# Mutation by Mutation: A Helical Minibinder on a Blue-Light Sensor

The most distinctive feature of this binding site is an arginine. It sits on a helix of the target with a second arginine one turn further along, giving that stretch a positive charge that acidic side chains on a binder can answer. The target is a "sensors of blue-light using FAD" (BLUF) protein from *Methylomagnum ishizawai*, a family that detects blue light through a bound flavin. The binder is an 84-residue helical minibinder. Every structure and every verdict on binding below was computed, not measured in a laboratory.

Target sequence: MLVQVIYASRAIRPFSDRDLVLLLRKSRDRNRRHGITGMLVYQEPIFLQVLEGEAGELEPVWRDIAADPRHGQIVELRSGPVESRDYGEWSMGFFNASWNGCAALAGYTRFLDLDFSPEGFAMAPERAIAFMRWIRDAGMGL

Starting binder sequence: SKLEKIELANKIADAIFEYVEKNDNLSDEDISKILSILYTLEKLLNEEIFEKIIKIYKKLKKKYGADKISDLYLEFIEELIKNR

This is the structural model for those sequences.
Amino acid sequence: MLVQVIYASRAIRPFSDRDLVLLLRKSRDRNRRHGITGMLVYQEPIFLQVLEGEAGELEPVWRDIAADPRHGQIVELRSGPVESRDYGEWSMGFFNASWNGCAALAGYTRFLDLDFSPEGFAMAPERAIAFMRWIRDAGMGL
Amino acid sequence: SKLEKIELANKIADAIFEYVEKNDNLSDEDISKILSILYTLEKLLNEEIFEKIIKIYKKLKKKYGADKISDLYLEFIEELIKNR
Repeated sequence: MLVQVIYASRAIRPFSDRDLVLLLRKSRDRNRRHGITGMLVYQEPIFLQVLEGEAGELEPVWRDIAADPRHGQIVELRSGPVESRDYGEWSMGFFNASWNGCAALAGYTRFLDLDFSPEGFAMAPERAIAFMRWIRDAGMGL
Repeated sequence: SKLEKIELANKIADAIFEYVEKNDNLSDEDISKILSILYTLEKLLNEEIFEKIIKIYKKLKKKYGADKISDLYLEFIEELIKNR
């Protein structure tokens, strides 16, 4: 059974470029081994992530992520069965404003009033989901 | 001057896009070089240039696979960090 989990969280400390590279390499390797796909968004200090995979493979990975001491205030925005993958092209796609220079873009302006926090996303999870889809569809995810 | 740098960057982005459009068989080394150039152009923080960069990313991902492009980009960033 294919499932999807979308969550937001707050990094305990800002992630450096090196921290992000290490996180992404490990996450991509793990996801490949478990048939998991998804995308990670980092807008310091906030993580926003989607994971997709078979329930038996995804549950233990999700449990490890939830227990990771490098972030907290974890809010599950969406969870459950899906008919197909939304991010199947990536073991872990990613978006980071510092690497892409995209914060100045006009298309980003529709999300400038979005409360980038686990609390804010919990109040409007559909906006967090729309933001991730915009990143995917605009071609900004790497 | 900054204006001259932006004009040159736009020409470089246009040339890269045409190169990627015309070639279906770029090597990993070729793609890595393209990604390194795009990284430099992003630092100009110019909207027009970044929109062109996004189009190049989309074409590369379509032709070579999004996961491969992600791998090559992360390898480039890691090398950049090591050489700082």

The two arginines are the target's Arg28 and Arg32. In the starting model, Asp67 and Asp71 on the binder's helix 4 paired with both. Further along that helix, Leu74, Ile77 and Ile81 lay against the target's first helices. The binder's helix 3 covered the target's loops around Cys102, Leu105 and Gly139, with Phe50 and Ile54 among its nonpolar contacts. Each round below changed the working design, meaning the best version so far.

## Round 1: E47K/D71P

The predicted effect of E47K/D71P on target engagement was a large reduction relative to the working design. Glu47, on helix 3, had hydrogen-bonded to the backbone of the target's Ala106, while Asp71, on helix 4, had formed salt bridges with the target's Arg28 and Arg32. The model could not place the variant reliably, so there were no new contacts to read. Proline fits poorly inside a helix, which may have contributed. The starting design remained the working design.

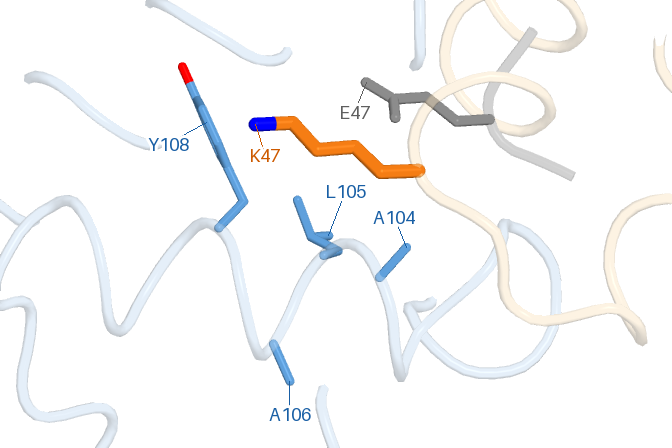
Close-up of E47K with target residues Ala104, Leu105, Ala106 and Tyr108; the old side chain is gray, the new one orange and the target's residues blue. Here and below, any dashes link polar atoms that lie close in one sampled model; a bond that most other predictions lack is treated as absent in the text.

## Round 2: I54K/Y73F/I81D

It seems from the prediction that the I54K/Y73F/I81D variant bound the target far less strongly than the working design. On helix 3, Ile54 had packed against the target's Gly139 and Met140; Lys54 reached only Ala138. On helix 4, Phe73 kept an aromatic contact with the target's Trp99 and Leu142 but lost a hydrogen bond to the Trp99 backbone. Ile81 had packed on the target's Asp17 and Arg18, whereas Asp81 put a negative charge beside Asp17. That repulsion is a likely contributor, though the three mutations were not separated. None was kept.

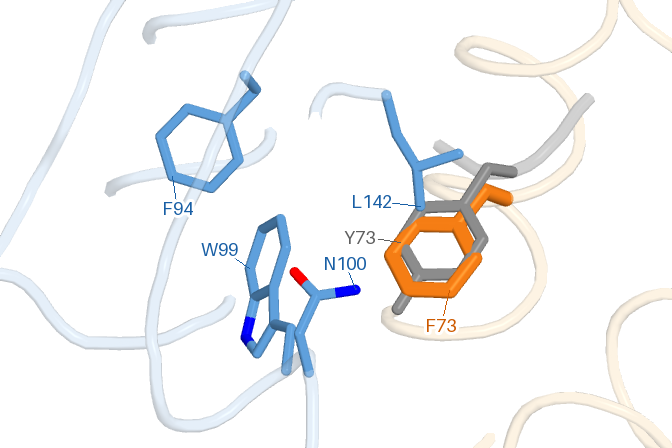
Close-up of Y73F with target residues Phe94, Trp99, Asn100 and Leu142.

## Round 3: D71E/I81R

In the modelling, D71E/I81R appeared to compromise binding badly. Both positions are on helix 4. Glu71 still formed salt bridges, now with the target's Arg25 and Arg28 instead of Arg28 and Arg32. Arg81 gained a salt bridge with the target's Asp17, while the binder's Arg84 lost its own to the same residue. Charged pairs were mostly exchanged, not removed, so the contacts do not explain so large a drop. The working design was unchanged.

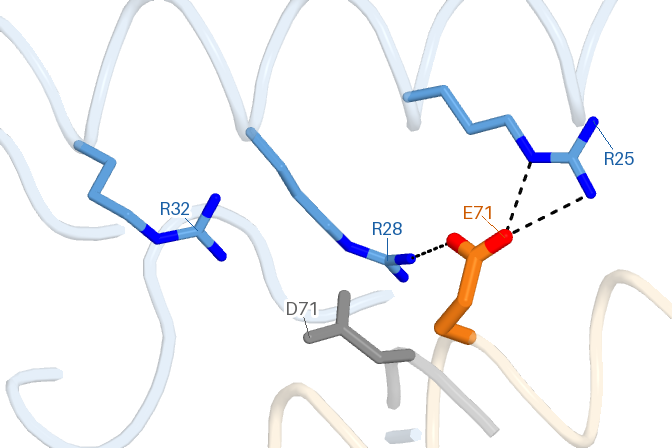
Close-up of D71E with target residues Arg25, Arg28 and Arg32.

## Round 4: L45G/I56V/L74T

Introducing L45G/I56V/L74T into the binder increased its predicted affinity for the target. Position 45, in the loop before helix 3, made only slight contact before and after, and position 56, on helix 3, had no steady contact either way. The visible change was on helix 4: Leu74 had packed on the target's Val21, Leu24, Arg25 and Trp99, while Thr74 kept Val21 and hydrogen-bonded to Arg28. Threonine's polarity may suit a spot beside an arginine, although the other two mutations cannot be ruled out as contributors. Asp71 lost its salt bridge with Arg28 but kept the one with Arg32. All three mutations were carried forward.

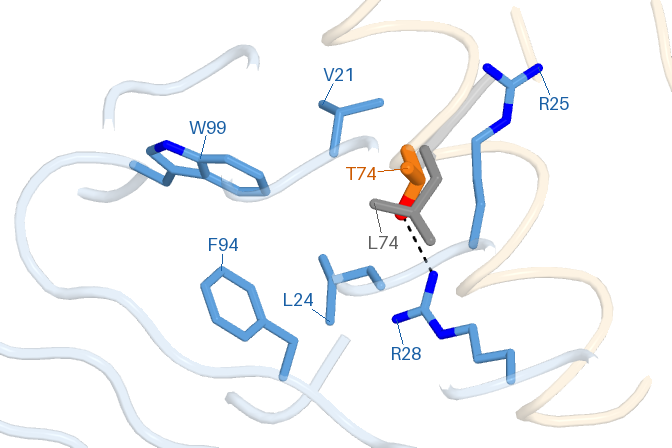
Close-up of L74T with target residues Val21, Leu24, Arg25, Arg28, Phe94 and Trp99.

## Round 5: S70R/D71M/R84Y

S70R/D71M/R84Y was predicted to make the binder bind the target far worse. On helix 4, Ser70 had hydrogen-bonded through its backbone to the target's Arg28, and through its side chain to Trp90 and the backbone of Leu142. Its neighbor Asp71 had paired with the target's Arg32. Arg84, at the chain's end, had made only a glancing contact with Asp17. No trustworthy placement emerged for the variant. Adding a positive charge at 70 while removing a negative one at 71 probably clashed with the target's arginines. The previous design stood.

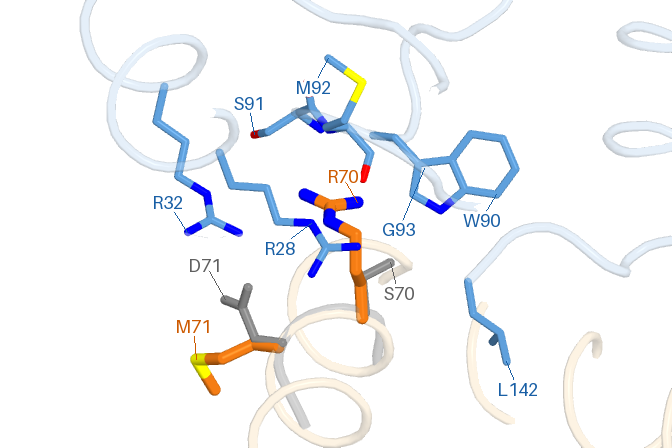
S70R and D71M laid onto the earlier design's pose, with target residues Arg28, Arg32, Trp90, Ser91, Met92, Gly93 and Leu142.

## Round 6: E47D/E51K/I54V

The predicted effect of E47D/E51K/I54V on target engagement was comparable to the working design. All three positions are on helix 3. Asp47, one carbon shorter than glutamate, lost the hydrogen bond to the target's Ala106 backbone and most of its packing on Ala104 and Leu105. Lys51 gave up Glu51's contact with Leu105. Val54 remained nonpolar and packed on the target's Gly139. This part of the interface seems to tolerate modest losses, though opposing effects could also have canceled. The variant was not adopted.

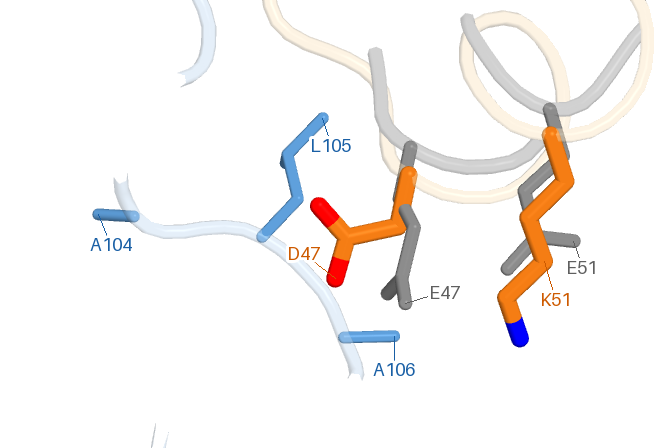
Close-up of E47D and E51K with target residues Ala104, Leu105 and Ala106.

## Round 7: A66R/I69W

It seems, on the model's evidence, that the A66R/I69W variant bound the target far less strongly than the working design. At the start of helix 4, Ala66 had packed against the target's Glu89 and Trp90, and nearby Ile69 had just grazed Leu142. The model found no dependable placement for the variant. Both replacements are much larger than the originals, and a close-fitting surface may have had no room for them. Neither was retained.

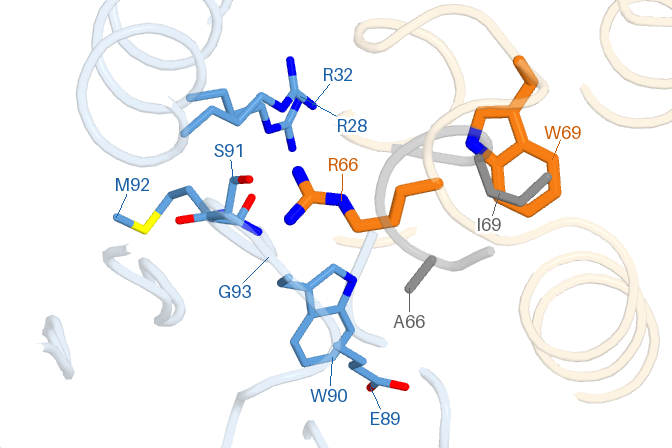
A66R and I69W laid onto the earlier design's pose, with target residues Arg28, Arg32, Glu89, Trp90, Ser91, Met92 and Gly93.

## Round 8: Y57M/D67Q

In the modelling, Y57M/D67Q appeared to compromise binding severely. Tyr57, on helix 3, had packed on the target's Leu142. Asp67, on helix 4, had done much more: a salt bridge with the target's Arg32, packing on Trp90 and Ser91, and hydrogen bonds to both the side chain and backbone of Ser91. The variant's placement was too uncertain to read. Glutamine is polar but uncharged, so it could not have replaced the salt bridge, a plausible part of the loss. The working design stayed in place.

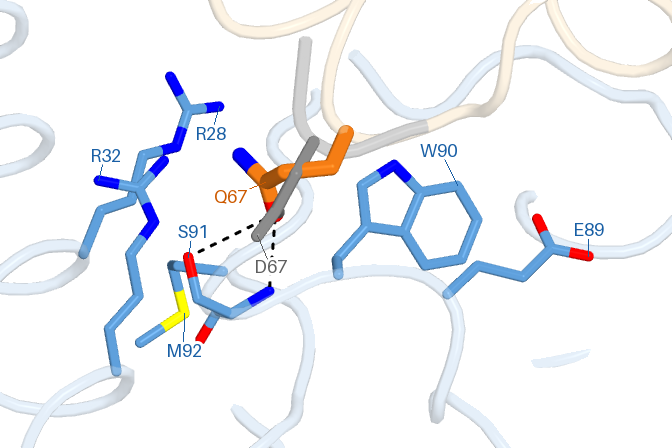
Close-up of D67Q with target residues Arg28, Arg32, Glu89, Trp90, Ser91 and Met92.

## Round 9: K58L/D71L/E78L

Introducing K58L/D71L/E78L into the binder greatly decreased its predicted affinity for the target. Leu58, on helix 3, kept the target's Gly139 but lost Ala138. On helix 4, Leu71 lost the salt bridge with Arg32, and Leu78 still packed on Val21 but lost the salt bridge with Arg25. The binder's Glu75 picked up a pairing with Arg25, evidently without rescuing the design. Removing acidic charge opposite Arg25 may have contributed, but the three leucines arrived together. All were dropped.

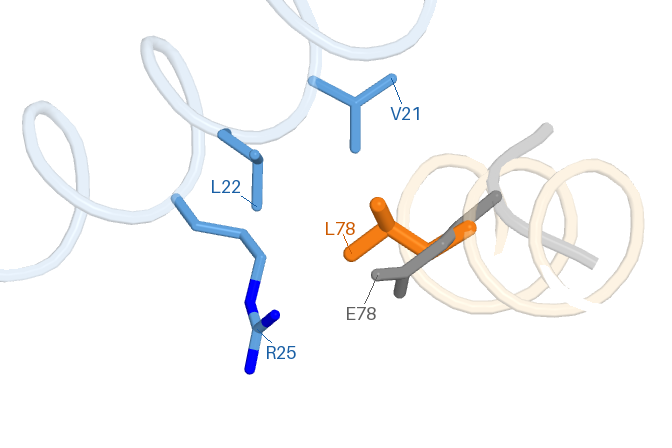
Close-up of E78L with target residues Val21, Leu22 and Arg25.

## Round 10: I54L/E78D

I54L/E78D was predicted to make the binder bind the target better. On helix 3, Ile54 had only brushed the target's Ala138, Gly139 and Met140 in the current model, whereas Leu54 packed on Met140. On helix 4, Asp78 kept both the packing on Val21 and the salt bridge with Arg25, and Glu75 added a second salt bridge to that arginine. A nonpolar side chain at 54 and an acid at 78 both match their surroundings, but their shares of the gain are unknown. Both joined the working design.

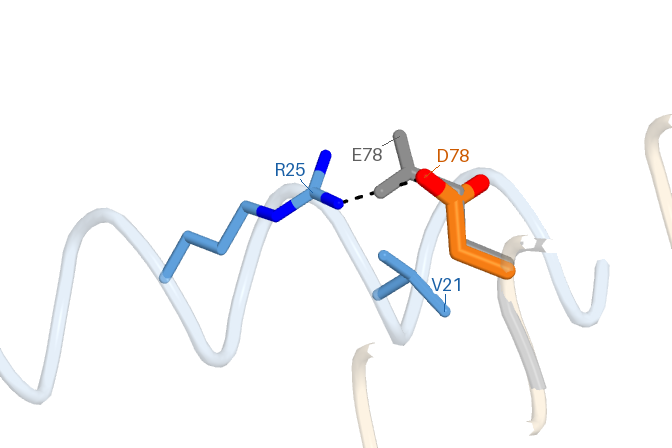
Close-up of E78D with target residues Val21 and Arg25.

## Round 11: E47L/F50L/A66V

The predicted effect of E47L/F50L/A66V on target engagement was a plain reduction relative to the working design. On helix 3, Leu47 kept the target's Leu105 but lost Ala104 and the hydrogen bond to the Ala106 backbone. Phe50 had packed on Asn100, Gly101, Cys102, Leu105 and Met140; Leu50 held only Cys102 and Leu105. On helix 4, Val66 kept Glu89 and Trp90, yet neighboring Asp67 and Ser70 lost contacts with Trp90. Leucine lacks phenylalanine's broad ring, which may explain the thinner contact at 50. The mutations were set aside.

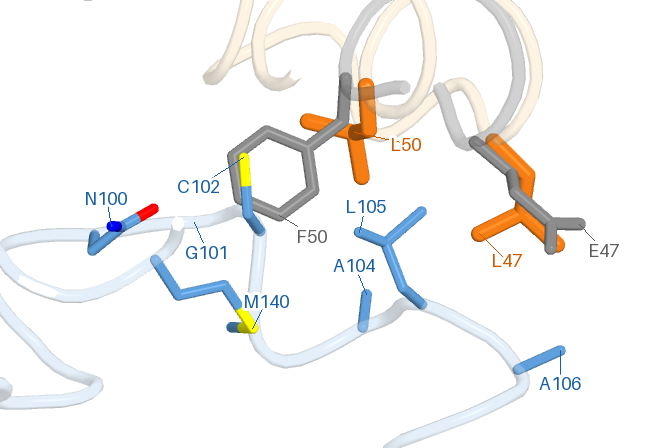
Close-up of F50L and E47L with target residues Asn100, Gly101, Cys102, Ala104, Leu105, Ala106 and Met140.

## Round 12: D67L/I77L

It seems, as modelled, that the D67L/I77L variant bound the target far less strongly than the working design. Both positions are on helix 4. Asp67 had its salt bridge with the target's Arg32 and its hydrogen bonds to Ser91; Ile77 had packed on Trp99. The variant had no reliable placement. Leucine at 67 offers neither charge nor polarity, so it could not have supplied those bonds. The effect of the subtler change at 77 cannot be isolated. The working design was kept.

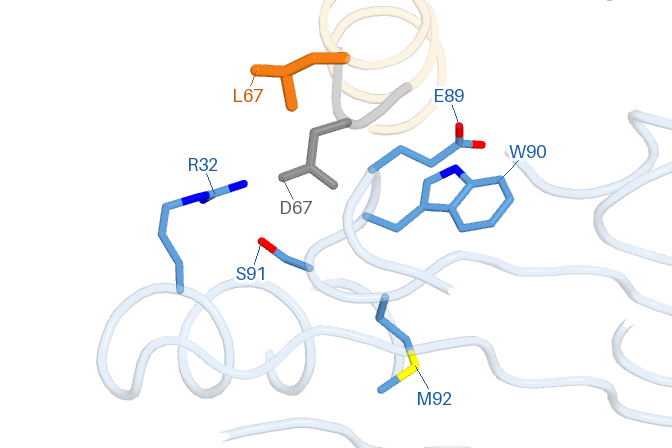
Close-up of D67L with target residues Arg32, Glu89, Trp90, Ser91 and Met92.

## Round 13: L54I/K58R/D67S

In the modelling, L54I/K58R/D67S appeared to compromise binding by a wide margin. On helix 3, Ile54 packed on the target's Gly139 and Met140, and Arg58 exchanged a hydrogen bond to the Asp137 backbone for one to Ala138, so both stayed engaged. On helix 4, Ser67 merely grazed Arg32 and Glu89, losing every strong contact Asp67 had made. Serine is small and uncharged, and that is the likeliest reason visible here. The variant was not carried forward.

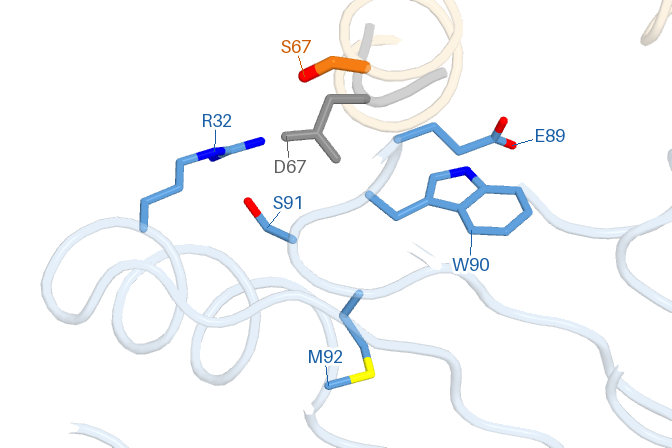
Close-up of D67S with target residues Arg32, Glu89, Trp90, Ser91 and Met92.

## Round 14: E42N/T74Y

Introducing E42N/T74Y into the binder sharply decreased its predicted affinity for the target. On helix 2, Glu42 had packed on the target's Asn100 and hydrogen-bonded to the Gly101 backbone; the shorter Asn42 barely reached Gly101. On helix 4, Tyr74 touched more of the target than Thr74 had, packing on Leu24, Arg28, Phe94, Trp99 and Leu142, but it lost the hydrogen bond to Arg28. Ser70's bonds nearby were also disturbed. Tyrosine's bulk may have forced that rearrangement, a reminder that more contact need not mean better predicted binding. Both mutations were discarded.

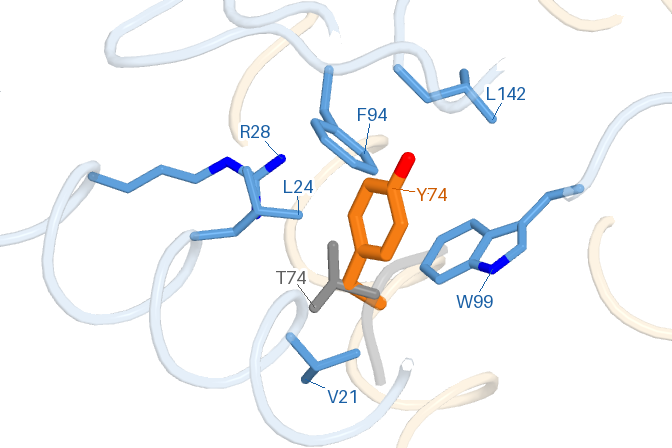
Close-up of T74Y with target residues Val21, Leu24, Arg28, Phe94, Trp99 and Leu142.

## Round 15: K43R/D71L/Y73F

K43R/D71L/Y73F was predicted to make the binder bind the target no differently. On helix 2, Arg43 gained a hydrogen bond to the backbone of the target's Ser98. On helix 4, Leu71 lost the salt bridge with Arg32, and Asp67 lost its own to the same arginine. Phe73 kept Tyr73's packing on Trp99 and Leu142, as expected when the aromatic ring is preserved. Gains and losses may have balanced. The working design was not replaced.

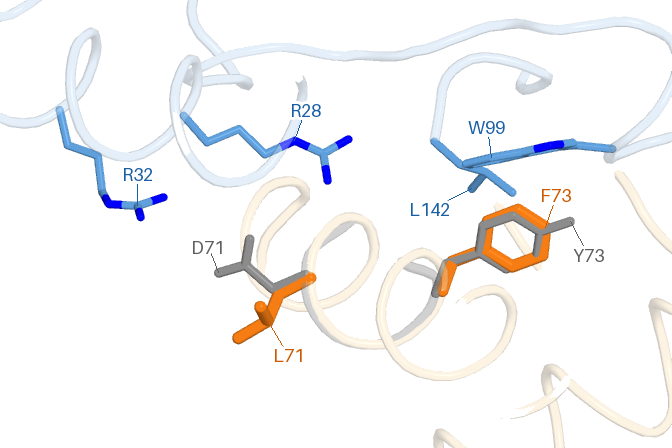
Close-up of Y73F and D71L with target residues Arg28, Arg32, Trp99 and Leu142.

## Round 16: K58M/D67E/Y73G

The predicted effect of K58M/D67E/Y73G on target engagement was a large reduction relative to the working design. Lys58, on helix 3, had hydrogen-bonded to the Asp137 backbone and packed on the target's Ala138 and Gly139. On helix 4, Asp67 had bonded to Arg32 and Ser91, and Tyr73 had packed on Trp99 and Leu142. The model gave no dependable new arrangement. Glycine has no side chain to cover Trp99, a probable contributor; glutamate keeps the charge at 67 but is longer. None of the three was kept.

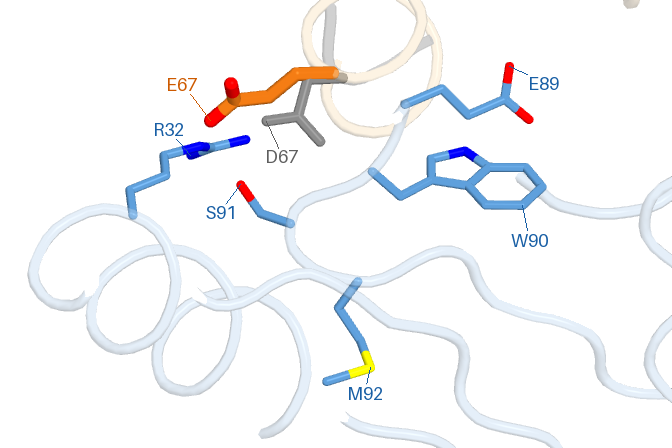
D67E laid onto the earlier design's pose, with target residues Arg32, Glu89, Trp90, Ser91 and Met92.

## Round 17: F50Y/A66I/E75L

It seems from the computed result that the F50Y/A66I/E75L variant bound the target far less strongly than the working design. Tyr50, on helix 3, kept most of Phe50's contacts, losing only the target's Asn100. On helix 4, Ile66 still packed on Glu89 and Trp90, but Asp67 lost its packing on Trp90 and Ser91, and Leu75 lost Glu75's salt bridge with Arg25. An uncharged leucine cannot pair with arginine, which may account for part of the drop. The working design held.

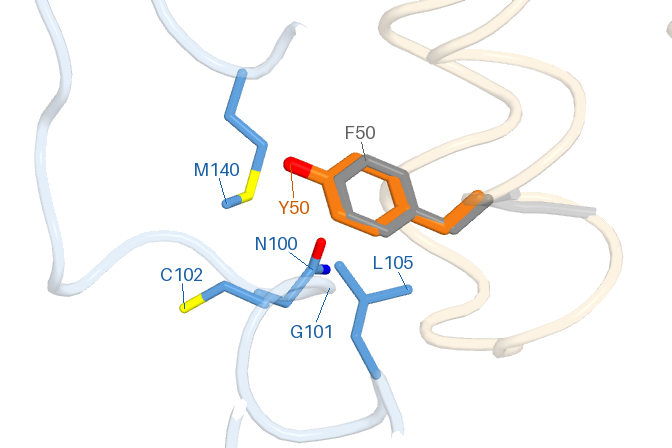
Close-up of F50Y with target residues Asn100, Gly101, Cys102, Leu105 and Met140.

## Round 18: Y39R/Y73A

In the modelling, Y39R/Y73A appeared to compromise binding plainly, though not drastically. Position 39, on helix 2, made only marginal contact before and after, with Arg39 brushing the target's Trp99 and Leu142. On helix 4, Ala73 kept Leu142 but lost Tyr73's packing on Trp99. Alanine is too small to replace an aromatic ring, the likelier reason of the two. Neither mutation was adopted.

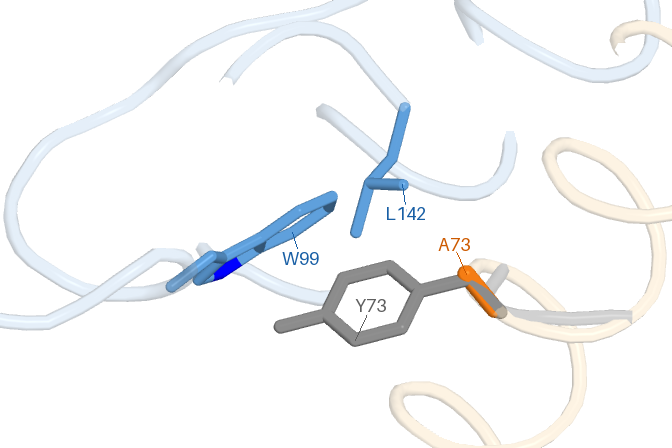
Close-up of Y73A with target residues Trp99 and Leu142.

## Round 19: E42Q/Y57R/S70A

Introducing E42Q/Y57R/S70A into the binder increased its predicted affinity for the target. On helix 2, Gln42 kept its packing on the target's Asn100 and hydrogen-bonded to the backbones of Ser98, Trp99 and Gly101, where Glu42 had reached only Gly101. On helix 3, Arg57 still packed on Leu142 and added packing and a backbone-directed hydrogen bond at Asn100. On helix 4, Ala70 lost Ser70's side-chain bonds but kept its own backbone's bond to Arg28. Long polar side chains at 42 and 57 may suit the exposed target backbone, though no variant separated the three. All became part of the working design.

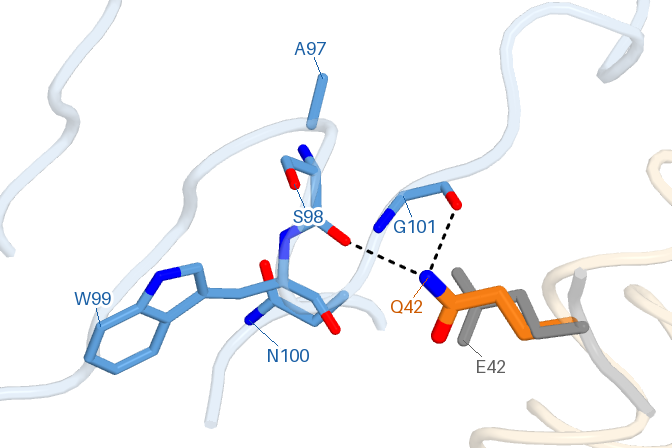
Close-up of E42Q with target residues Ala97, Ser98, Trp99, Asn100 and Gly101.

## The Final Design

The version from Round 19 was the overall best, with predicted binding far stronger than the starting design's. It carries E42Q, L45G, I54L, I56V, Y57R, S70A, L74T and E78D.

Final binder sequence: SKLEKIELANKIADAIFEYVEKNDNLSDEDISKILSILYTLQKLGNEEIFEKILKVRKKLKKKYGADKIADLYTEFIDELIKNR

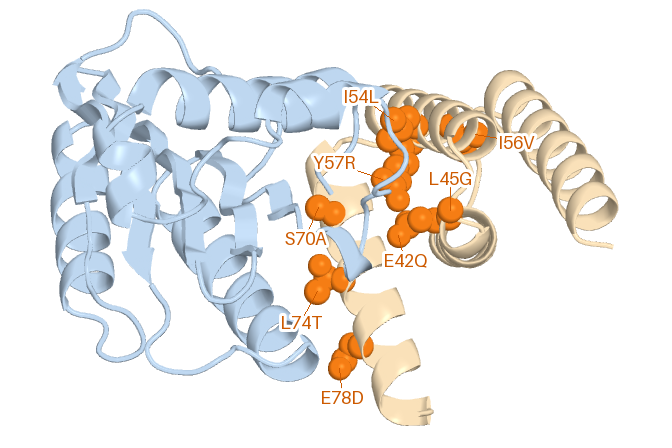
The whole final complex, with the target in pale blue, the binder in pale orange and the side chains that differ from the start as orange spheres.

## What This Target Wants from a Binder

The predictions favored acidic side chains on helix 4, facing the target's arginines. Asp67 was the most consistent case: glutamine, leucine, serine and glutamate all coincided with large predicted losses, though always alongside other mutations. An acid at 78 was also favored, with aspartate in an improved design and leucine in a much poorer one. Glu75 is worth keeping for Arg25. Position 71 is less clear, since leucine there appeared in both a poor variant and a neutral one.

Position 73 favored an aromatic ring against Trp99; phenylalanine was tolerated in one combination, while alanine and glycine accompanied losses. Position 74 favored a small polar threonine over bulky tyrosine. Position 66 is best left as alanine, and 81 as isoleucine, since charged replacements there came with large losses.

On helix 3, the predictions favored phenylalanine at 50 and a nonpolar side chain at 54, with leucine in the final design. Lys58 is best kept, though its replacements were never tested alone. Position 47 looked more forgiving. Around Asn100, long polar side chains such as Gln42 and Arg57 were favored for reaching the target's backbone.

What to avoid follows from the same pattern: added positive charge near Arg28 and Arg32, negative charge beside Asp17, proline within helix 4, and bulk where the fit is close. Because most mutations were tested in groups, these are computed preferences to test singly, not settled rules.